# Side-chain changes in a minibinder against 4-oxalocrotonate tautomerase

The target is 4-oxalocrotonate tautomerase, represented by this sequence: MPLVAIDVSNKISKKMEVSLMKSVYVIIKEVFSLSDQDISIRLTVHETHRFSINIQEDVQNSLDTIISIDCFPGRSIETKKLLFNKIFTSLELLGIPRNTIKIVLREISKDDWGL

The starting design is a 94-residue minibinder: HLTEEEKLKEAMEDFYELFLEEVERVAKETGKSFSEAFDEIVGVPDSLTNIIAKRLGEDEKKVRDEFYKDQGKKSGPVPLPKVIKFIKKKFREQ

Structure prediction before any mutation:
């Protein structure tokens, strides 16, 4: 059910990309109580001059990461905060600074899904 | 040859793999959900320093004592960014 788009800087290694996708998958599955078939993830790698969380100096050395989650409406604020906190924590453990991470949840009406 | 940053990235990736294995192991052994095991391990600096010790082949108590000496305290909670700073410091010393 959730569609996840992960956008990362090319400063993130191929192994780190795999770890990122796995981490996000496991966290969403657990926090949203989903089955393995309910989550789809894509990851896109960007050149640093074309990708910035915050247009400032040192963009080219940043581990910028944007995580966009499309899901059904109805989850509580507490569940959403838990999700965000676990994703931030997991990425920090991978070595990605919290200030280079953006996470957005987009609730999309069931009628707007092509299921 | 690998640069210092490339070596650090590899070490952090290895540490993270061990962290996930530990979360899964604790969940299986205690019957807790992945989410509950995750919170327990992240919330206790000793759990994270034990993973560092395993990665480096060092004694768990030694690494834990080094961590708390670095933090200027004997035990207790430490914000995650400070734990991560210590982890990076340990890996750079290799």
């Amino acid at each position: 059910m959730p569609l996840v788009a992960i956008d990362v800087s090319n400063k993130i290694s191929k192994k780190m990309e795999v770890s990122l996708m796995k981490s996000v998958y496991v966290i969403i599955k657990e926090v949203f109580s989903l089955s393995d078939q309910d989550i789809s993830i894509r990851l896109t790698v960007h050149e640093t001059h074309r990708f910035s969380i915050n247009i400032q100096e040192d963009v080219q050395n940043s581990l910028d990461t944007i995580i966009s989650i499309d899901c059904f409406p109805g989850r509580s604020i507490e569940t959403k905060k838990l999700l965000f906190n676990k994703i931030f924590t997991s990425l920090e453990l991978l070595g990605i600074p919290r200030n280079t991470i953006k996470i957005v949840l987009r609730e999309i009406s069931k009628d707007d899904w092509g299921l | 040859h690998l640069t210092e940053e490339e070596k650090l990235k590899e070490a952090m990736e290895d540490f993270y793999e061990l962290f996930l294995e530990e979360v899964e192991r604790v969940a299986k052994e205690t019957g807790k959900s992945f989410s509950e095991a995750f919170d327990e391990i992240v919330g206790v600096p000793d759990s994270l320093t034990n993973i560092i010790a395993k990665r480096l082949g060092e004694d768990e108590k030694k690494v834990r004592d080094e961590f708390y000496k670095d933090q200027g305290k004997k035990s207790g909670p430490v914000p995650l960014p400070k734990v991560i700073k210590f982890i990076k410091k340990k890996f750079r010393e290799q």

The site has a loop at target K11 to S13, which leads into a helix bearing K15, M16, S23, V26 and E30. Another helical stretch of the target presents K86, T89, S90, E92, L93 and L94. The binder meets this mix of charged, polar and hydrophobic groups with its helices 1, 2 and 5.

All structures and outcomes here are computed predictions, with no binding measurements behind them. Each candidate is made from the working design, the best so far, and compared with it.

## 1. S35E

In silico, the S35E variant's affinity declines relative to the working design. Binder S35, on helix 2, hydrogen-bonds to target K86 through both backbone and side chain. Glutamate might seem a natural partner for lysine, but the variant cannot be placed reliably, so the cause is unclear. S35 stays.

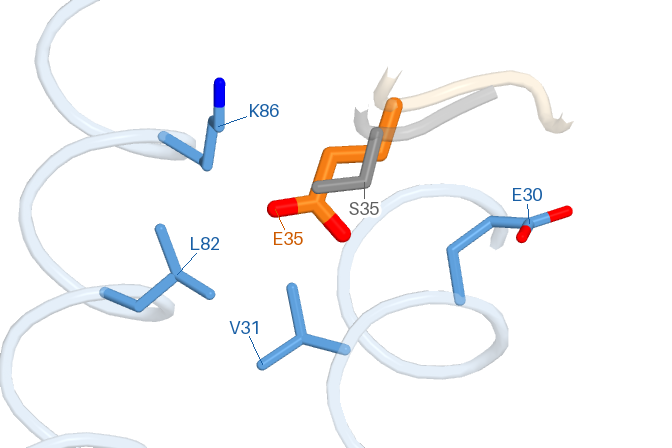
S35E near target E30 and K86, with the old side chain gray, the new one orange and target residues blue. Dashes in these pictures mark polar contacts in a single prediction; the text goes by what most predictions agree on, which may be fewer bonds.

## 2. V42N

The predicted outcome of V42N is a large loss of target engagement. Binder V42, also on helix 2, rests against target T89. The variant's pose is uncertain, though a polar amide plausibly suits this spot less than valine's methyl groups. The change is dropped.

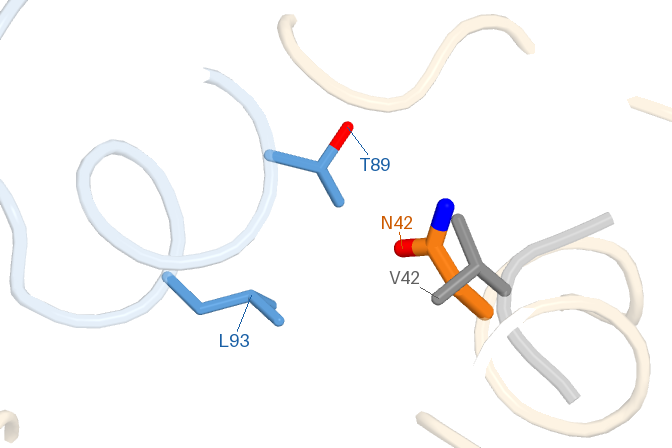
V42N beside target T89 and L93.

## 3. F19M

Binding-wise, the F19M variant is predicted to be impaired. Binder F19, on helix 1, lays its ring against target L93. No dependable pose emerges with methionine, whose flexible chain may be a poor substitute for a flat, rigid surface. F19 is retained.

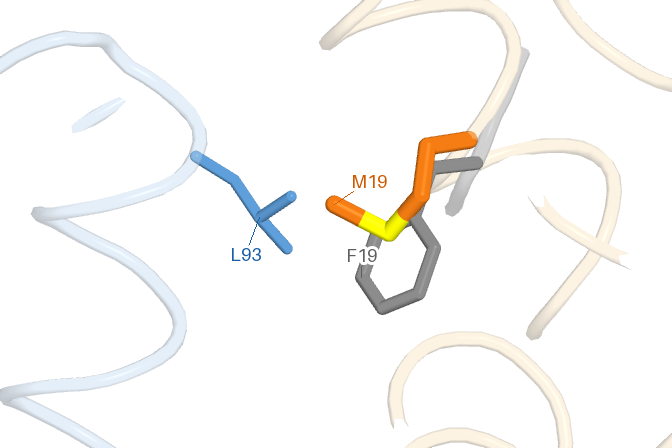
F19M beside target L93.

## 4. E13A

The binder bearing E13A is expected to stick to the target far better than the working design. Binder E13, on helix 1, hydrogen-bonds to target S13 and touches target K15 and M16. Alanine keeps only the K15 contact.

Elsewhere, binder E10 now meets target K15 and binder L48 meets target L93, while binder Y16, E17 and L80 lose interactions with target S19, K15 and T89, respectively. Removing a long, charged side chain may let the helix settle more comfortably, even at the price of a hydrogen bond. E13A is carried forward.

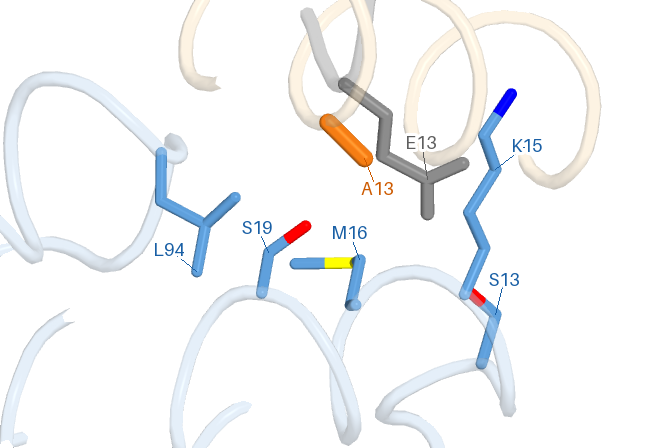
E13A among target S13, K15, M16, S19 and L94.

## 5. F19L

When F19L is modeled, the complex is strongly destabilized. Leucine still touches target L93, but binder V42 shifts from target T89 to L93, and binder E10 and L48 lose their new contacts. Together with the methionine result, this suggests that the aromatic ring's shape matters beyond its hydrophobicity. F19 stays.

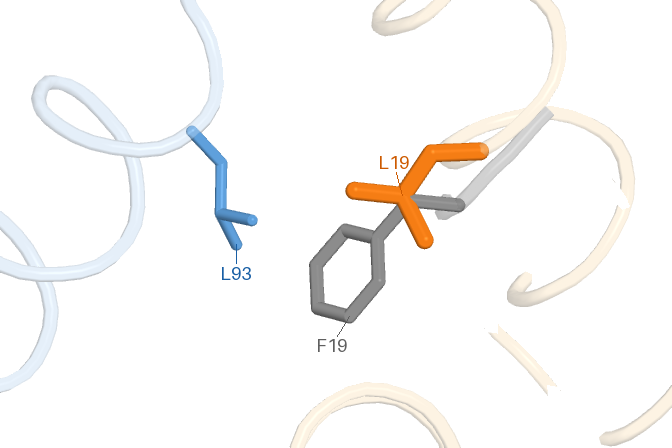
F19L next to target L93.

## 6. K9E

The K9E variant's computed affinity improves over the working design. Binder K9, on helix 1, hydrogen-bonds to the backbone of target K11. Glutamate instead bonds to the backbone and side chain of target S13, keeping contact with target M16, and binder F38 gains target I27. A hydrogen-bond acceptor may suit this lysine-rich stretch better than another positive charge. K9E is kept.

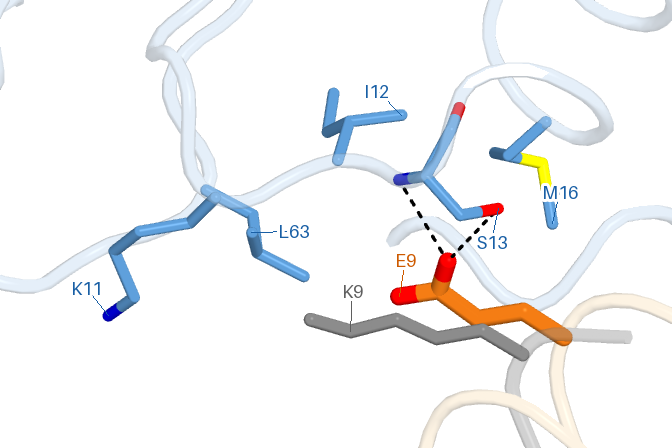
K9E with target K11, I12, S13 and M16.

## 7. E6Q

For target engagement, the predicted outcome of E6Q is an improvement. Binder E6, early in helix 1, has no lasting contact, whereas glutamine leans on target S13 and hydrogen-bonds to the backbone of target K11. The likely reason is that an amide can donate a hydrogen bond to a backbone carbonyl, which a carboxylate cannot. E6Q joins the working design.

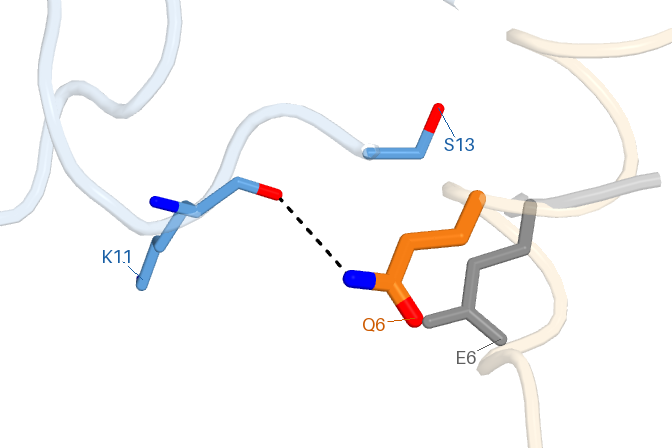
E6Q beside target K11 and S13.

## 8. S35Q and F38Q

With S35Q and F38Q together, predicted binding is severely impaired. Binder F38, on helix 2, spans target I27, K86, T89, S90 and L93. Glutamine holds none of these steadily, and binder Y16 stops packing against target S90. Binder Q35 trades serine's hydrogen bond to target K86 for a backbone hydrogen bond with target E30. Losing the ring is a plausible cause, but the pair does not separate the effects. Neither change is kept.

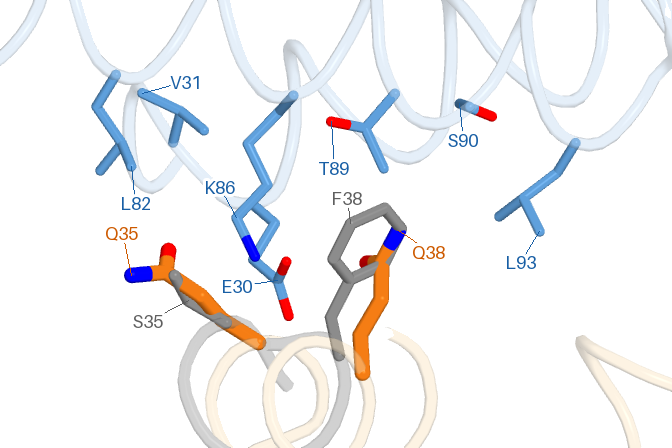
S35Q and F38Q near target E30, K86, T89, S90 and L93.

## 9. E10D

The binder bearing E10D is predicted to hold the target about as well as the working design. Both acids, on helix 1, lie against target K15. Aspartate adds a hydrogen bond to target S13 while binder E9 loses one to the same residue, so the two effects may cancel. E10 remains.

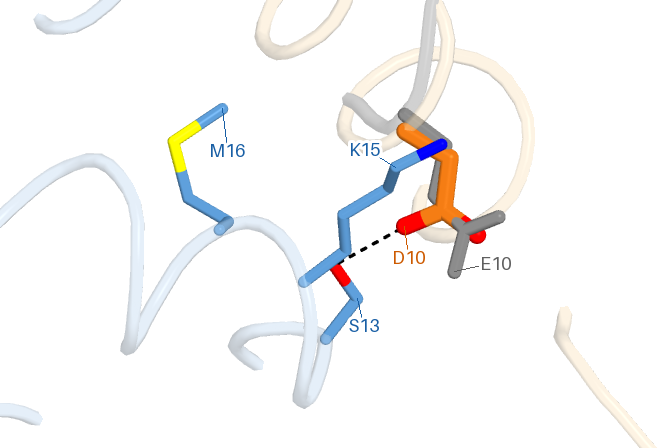
E10D with target S13, K15 and M16.

## 10. V42F

Modeling V42F greatly destabilizes the complex. Phenylalanine touches target T89 and L93, as valine does. Although binder F34 gains target I27, binder Q6 and K88 lose their hydrogen bonds to the target backbone at K11 and G95, respectively. The bulky ring may nudge the binder out of position, disturbing distant contacts. V42F is set aside.

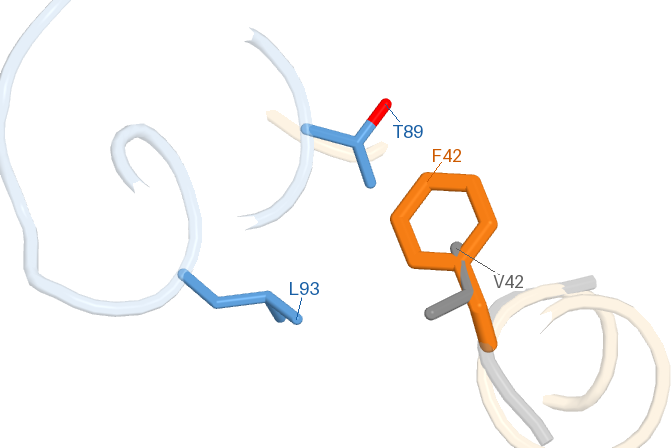
V42F next to target T89 and L93.

## 11. Q6R

In silico, the Q6R variant's affinity falls far below that of the working design. Arginine still touches target S13 but lacks glutamine's hydrogen bond to the target K11 backbone. Its length and positive charge probably fit poorly beside the target's lysines. Q6 is retained.

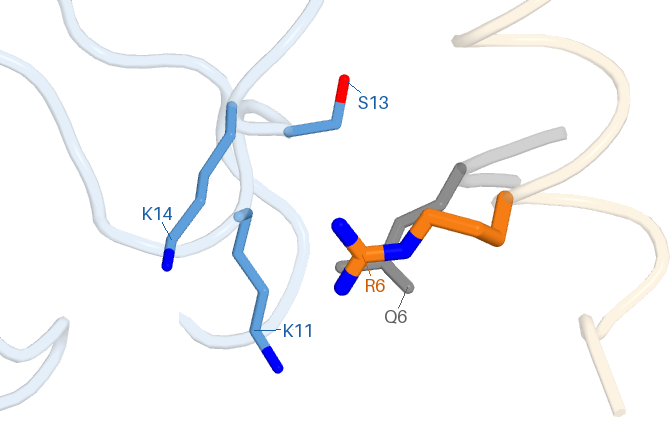
Q6R near target K11, S13 and K14.

## 12. E9Q and V42A

The modeled outcome of E9Q with V42A is better engagement of the target. Binder Q9 gives up the bond to the side chain of target S13 but bonds to the target backbone at both K11 and S13, still touching I12 and M16. Binder Q6 loses its own bond to target K11, and binder A42 only grazes target T89 and L93.

An amide that both donates and accepts may suit the loop, and alanine may ease crowding, but neither change can be credited alone. Both are carried forward.

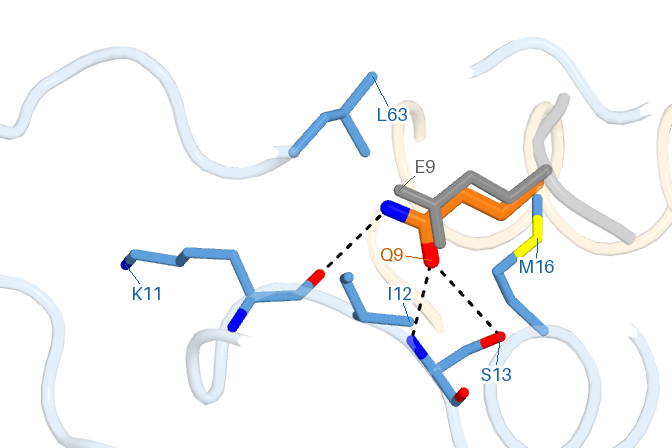
E9Q with target K11, I12, S13 and M16.

## 13. Q9R and E10H

In predicted binding, the variant with Q9R and E10H is heavily impaired. Binder R9 keeps the backbone bond to target K11 and reaches target L63, but loses the bond to target S13. Binder H10 only brushes target S13 and K15, and binder Q6 leaves target S13. Adding a positive charge and removing a negative one near target lysines may both hurt. The pair is dropped.

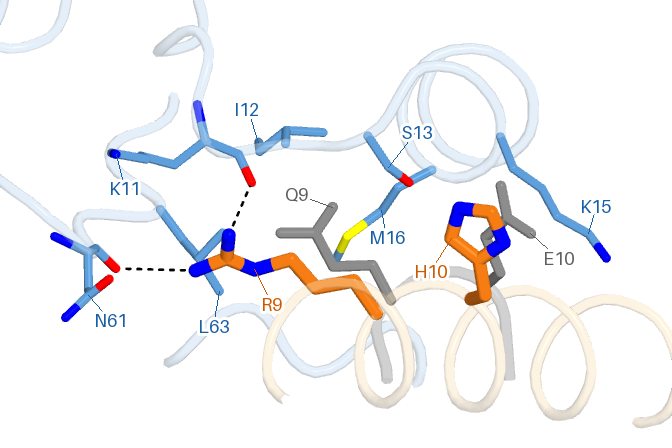
Q9R and E10H among target K11, S13, K15, M16 and L63.

## 14. E10D and L20M

The binder bearing E10D and L20M is expected to stick about as well as the working design. Binder D10 again adds a hydrogen bond to target S13. On helix 1, binder L20 contacts target K22, whereas methionine merely skims target V26. Binder E17 loses its salt bridge to target K22, and binder F34 gains target I27. Gains and losses may balance, and neither change is adopted.

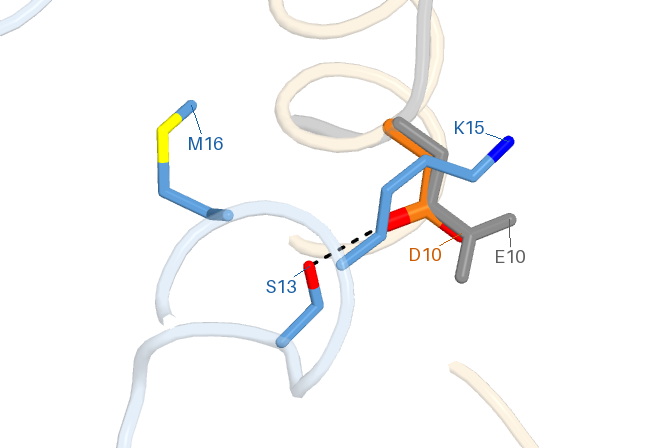
E10D beside target S13, K15 and M16.

## 15. A42Q

When A42Q is modeled, the complex is sharply destabilized. Alanine's faint contact with target T89 and L93 gives way to none that persists, which hardly explains so large a loss. Taken with the asparagine and phenylalanine results, it suggests that this position wants a small, nonpolar side chain. A42 stays.

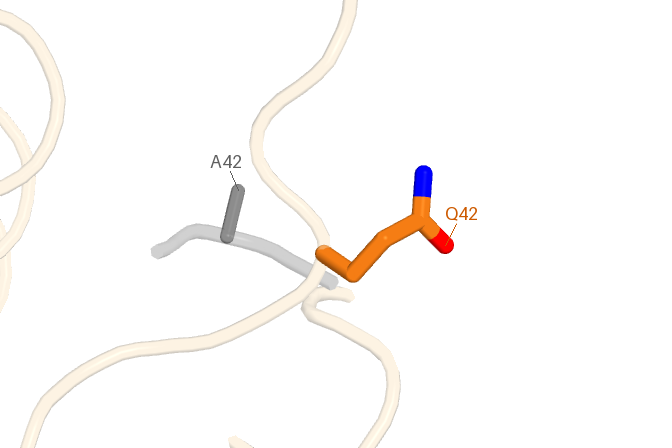
A42Q with the old binder laid onto the new pose and no target residue close enough to draw.

## 16. L80R

The L80R variant's computed affinity is on par with the working design. Binder L80, on helix 5, touches target E92 and L93. Arginine keeps both, reaches target T89 and forms a salt bridge with E92. Binder P81 also meets target E92, while binder F38 loses target K86. The salt bridge may only repay the cost of pulling its charges from water. L80 remains.

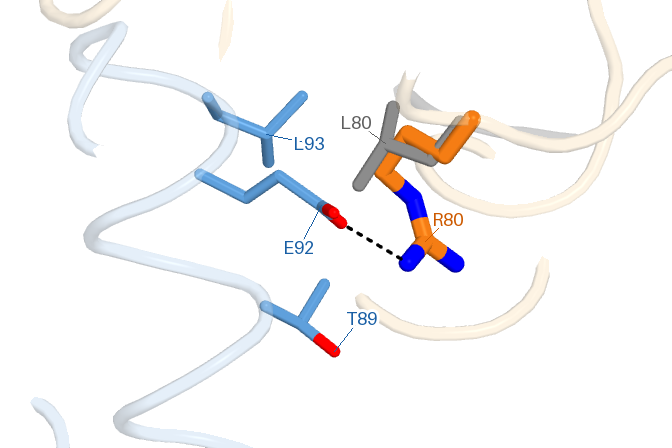
L80R with target T89, E92 and L93.

## 17. Q71V

The predicted outcome of Q71V is essentially no change in engagement. Neither side chain at this helix 4 position makes lasting contact with the target, which probably explains the indifference. The working design keeps Q71.

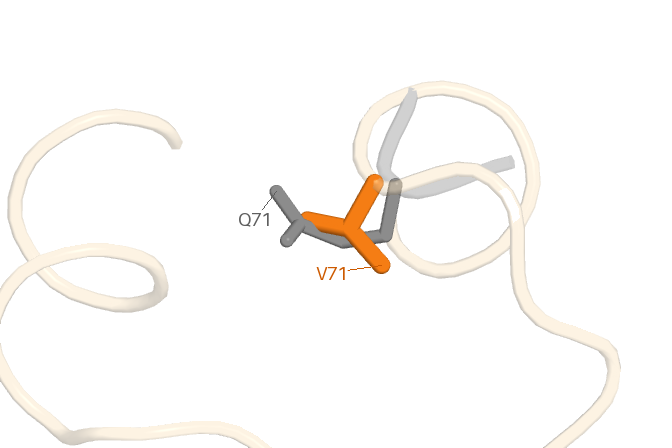
Q71V, with no target residue near enough to show.

## 18. F38T

Binding-wise, the F38T variant is modeled as impaired. The ring covers target I27, K86, T89 and S90, while threonine finds no steady partner. Binder Y16 and L80 also lose packing against target S90 and E92, respectively. This single change supports the idea that a large hydrophobic group is needed to bridge the two target helices. F38 stays.

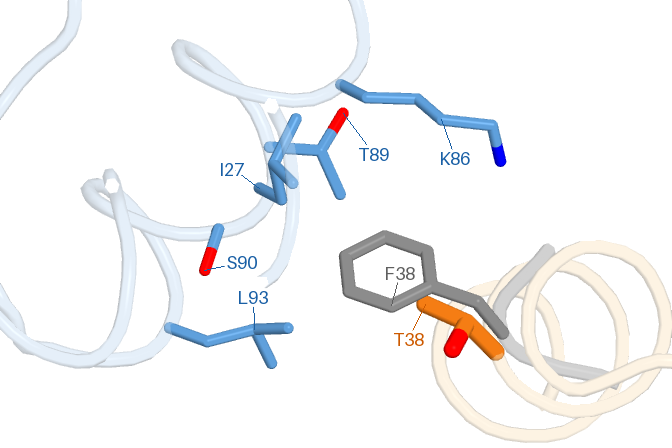
F38T among target I27, K86, T89, S90 and L93.

## 19. D39I

The binder bearing D39I is predicted to grip the target less well than the working design. Binder D39, on helix 2, forms a salt bridge with target K86, which isoleucine can only lean against. Binder A13 also loses target K15, and binder F38 loses target K86. Nonpolar contact apparently cannot replace this charge pair, and D39 is retained.

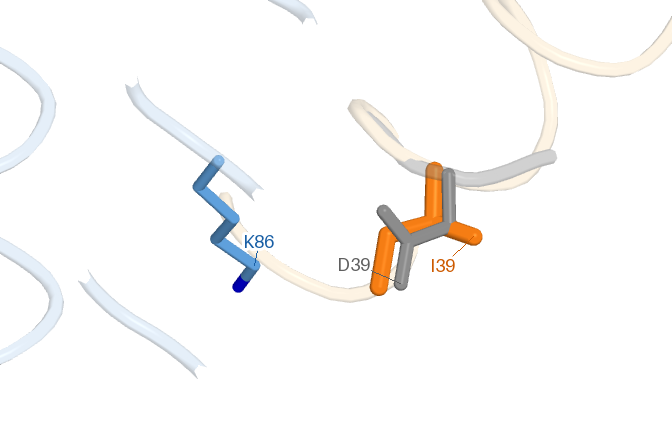
D39I beside target K86.

## What this target wants from a binder

The best design is candidate 12, which differs from the start by E6Q, K9Q, E13A and V42A. It is predicted to bind far better than the start, with a confidently modeled interface.

Its sequence is: HLTEEQKLQEAMADFYELFLEEVERVAKETGKSFSEAFDEIAGVPDSLTNIIAKRLGEDEKKVRDEFYKDQGKKSGPVPLPKVIKFIKKKFREQ

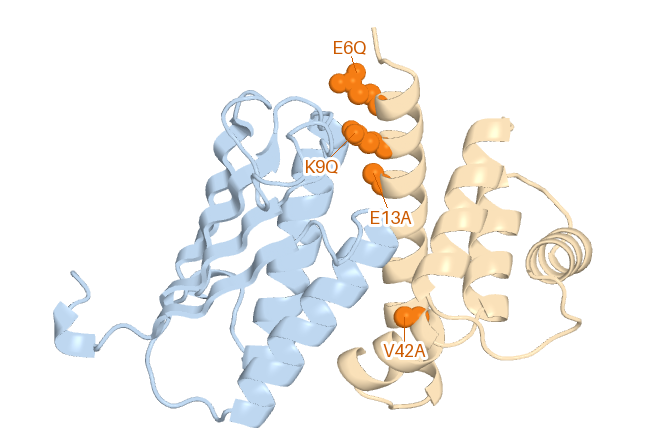
The final complex, with the target pale blue, the binder pale orange and side chains that differ from the start as orange spheres.

The predictions favor an aromatic center. Binder F19 rests on target L93 and binder F38 bridges target I27 and the K86 to S90 stretch, and every candidate replacing either fares worse. Binder F15 and Y16, never varied, also meet target L93, with Y16 hydrogen-bonding to target S23 and S90.

Around that center, they favor small, nonpolar side chains at binder positions 13 and 42, and neutral amides at 6 and 9 facing the target loop, although Q9 and A42 are introduced only as a pair. Target K86 is best served, among the options tried, by binder S35 and D39. Binder positions 10, 71 and 80 tolerate the single changes tested without gaining from them.

The predictions argue against positive charge near target K11 to K15, glutamate at binder position 13 or 35, bulk or polarity at 42, and giving up either central phenylalanine.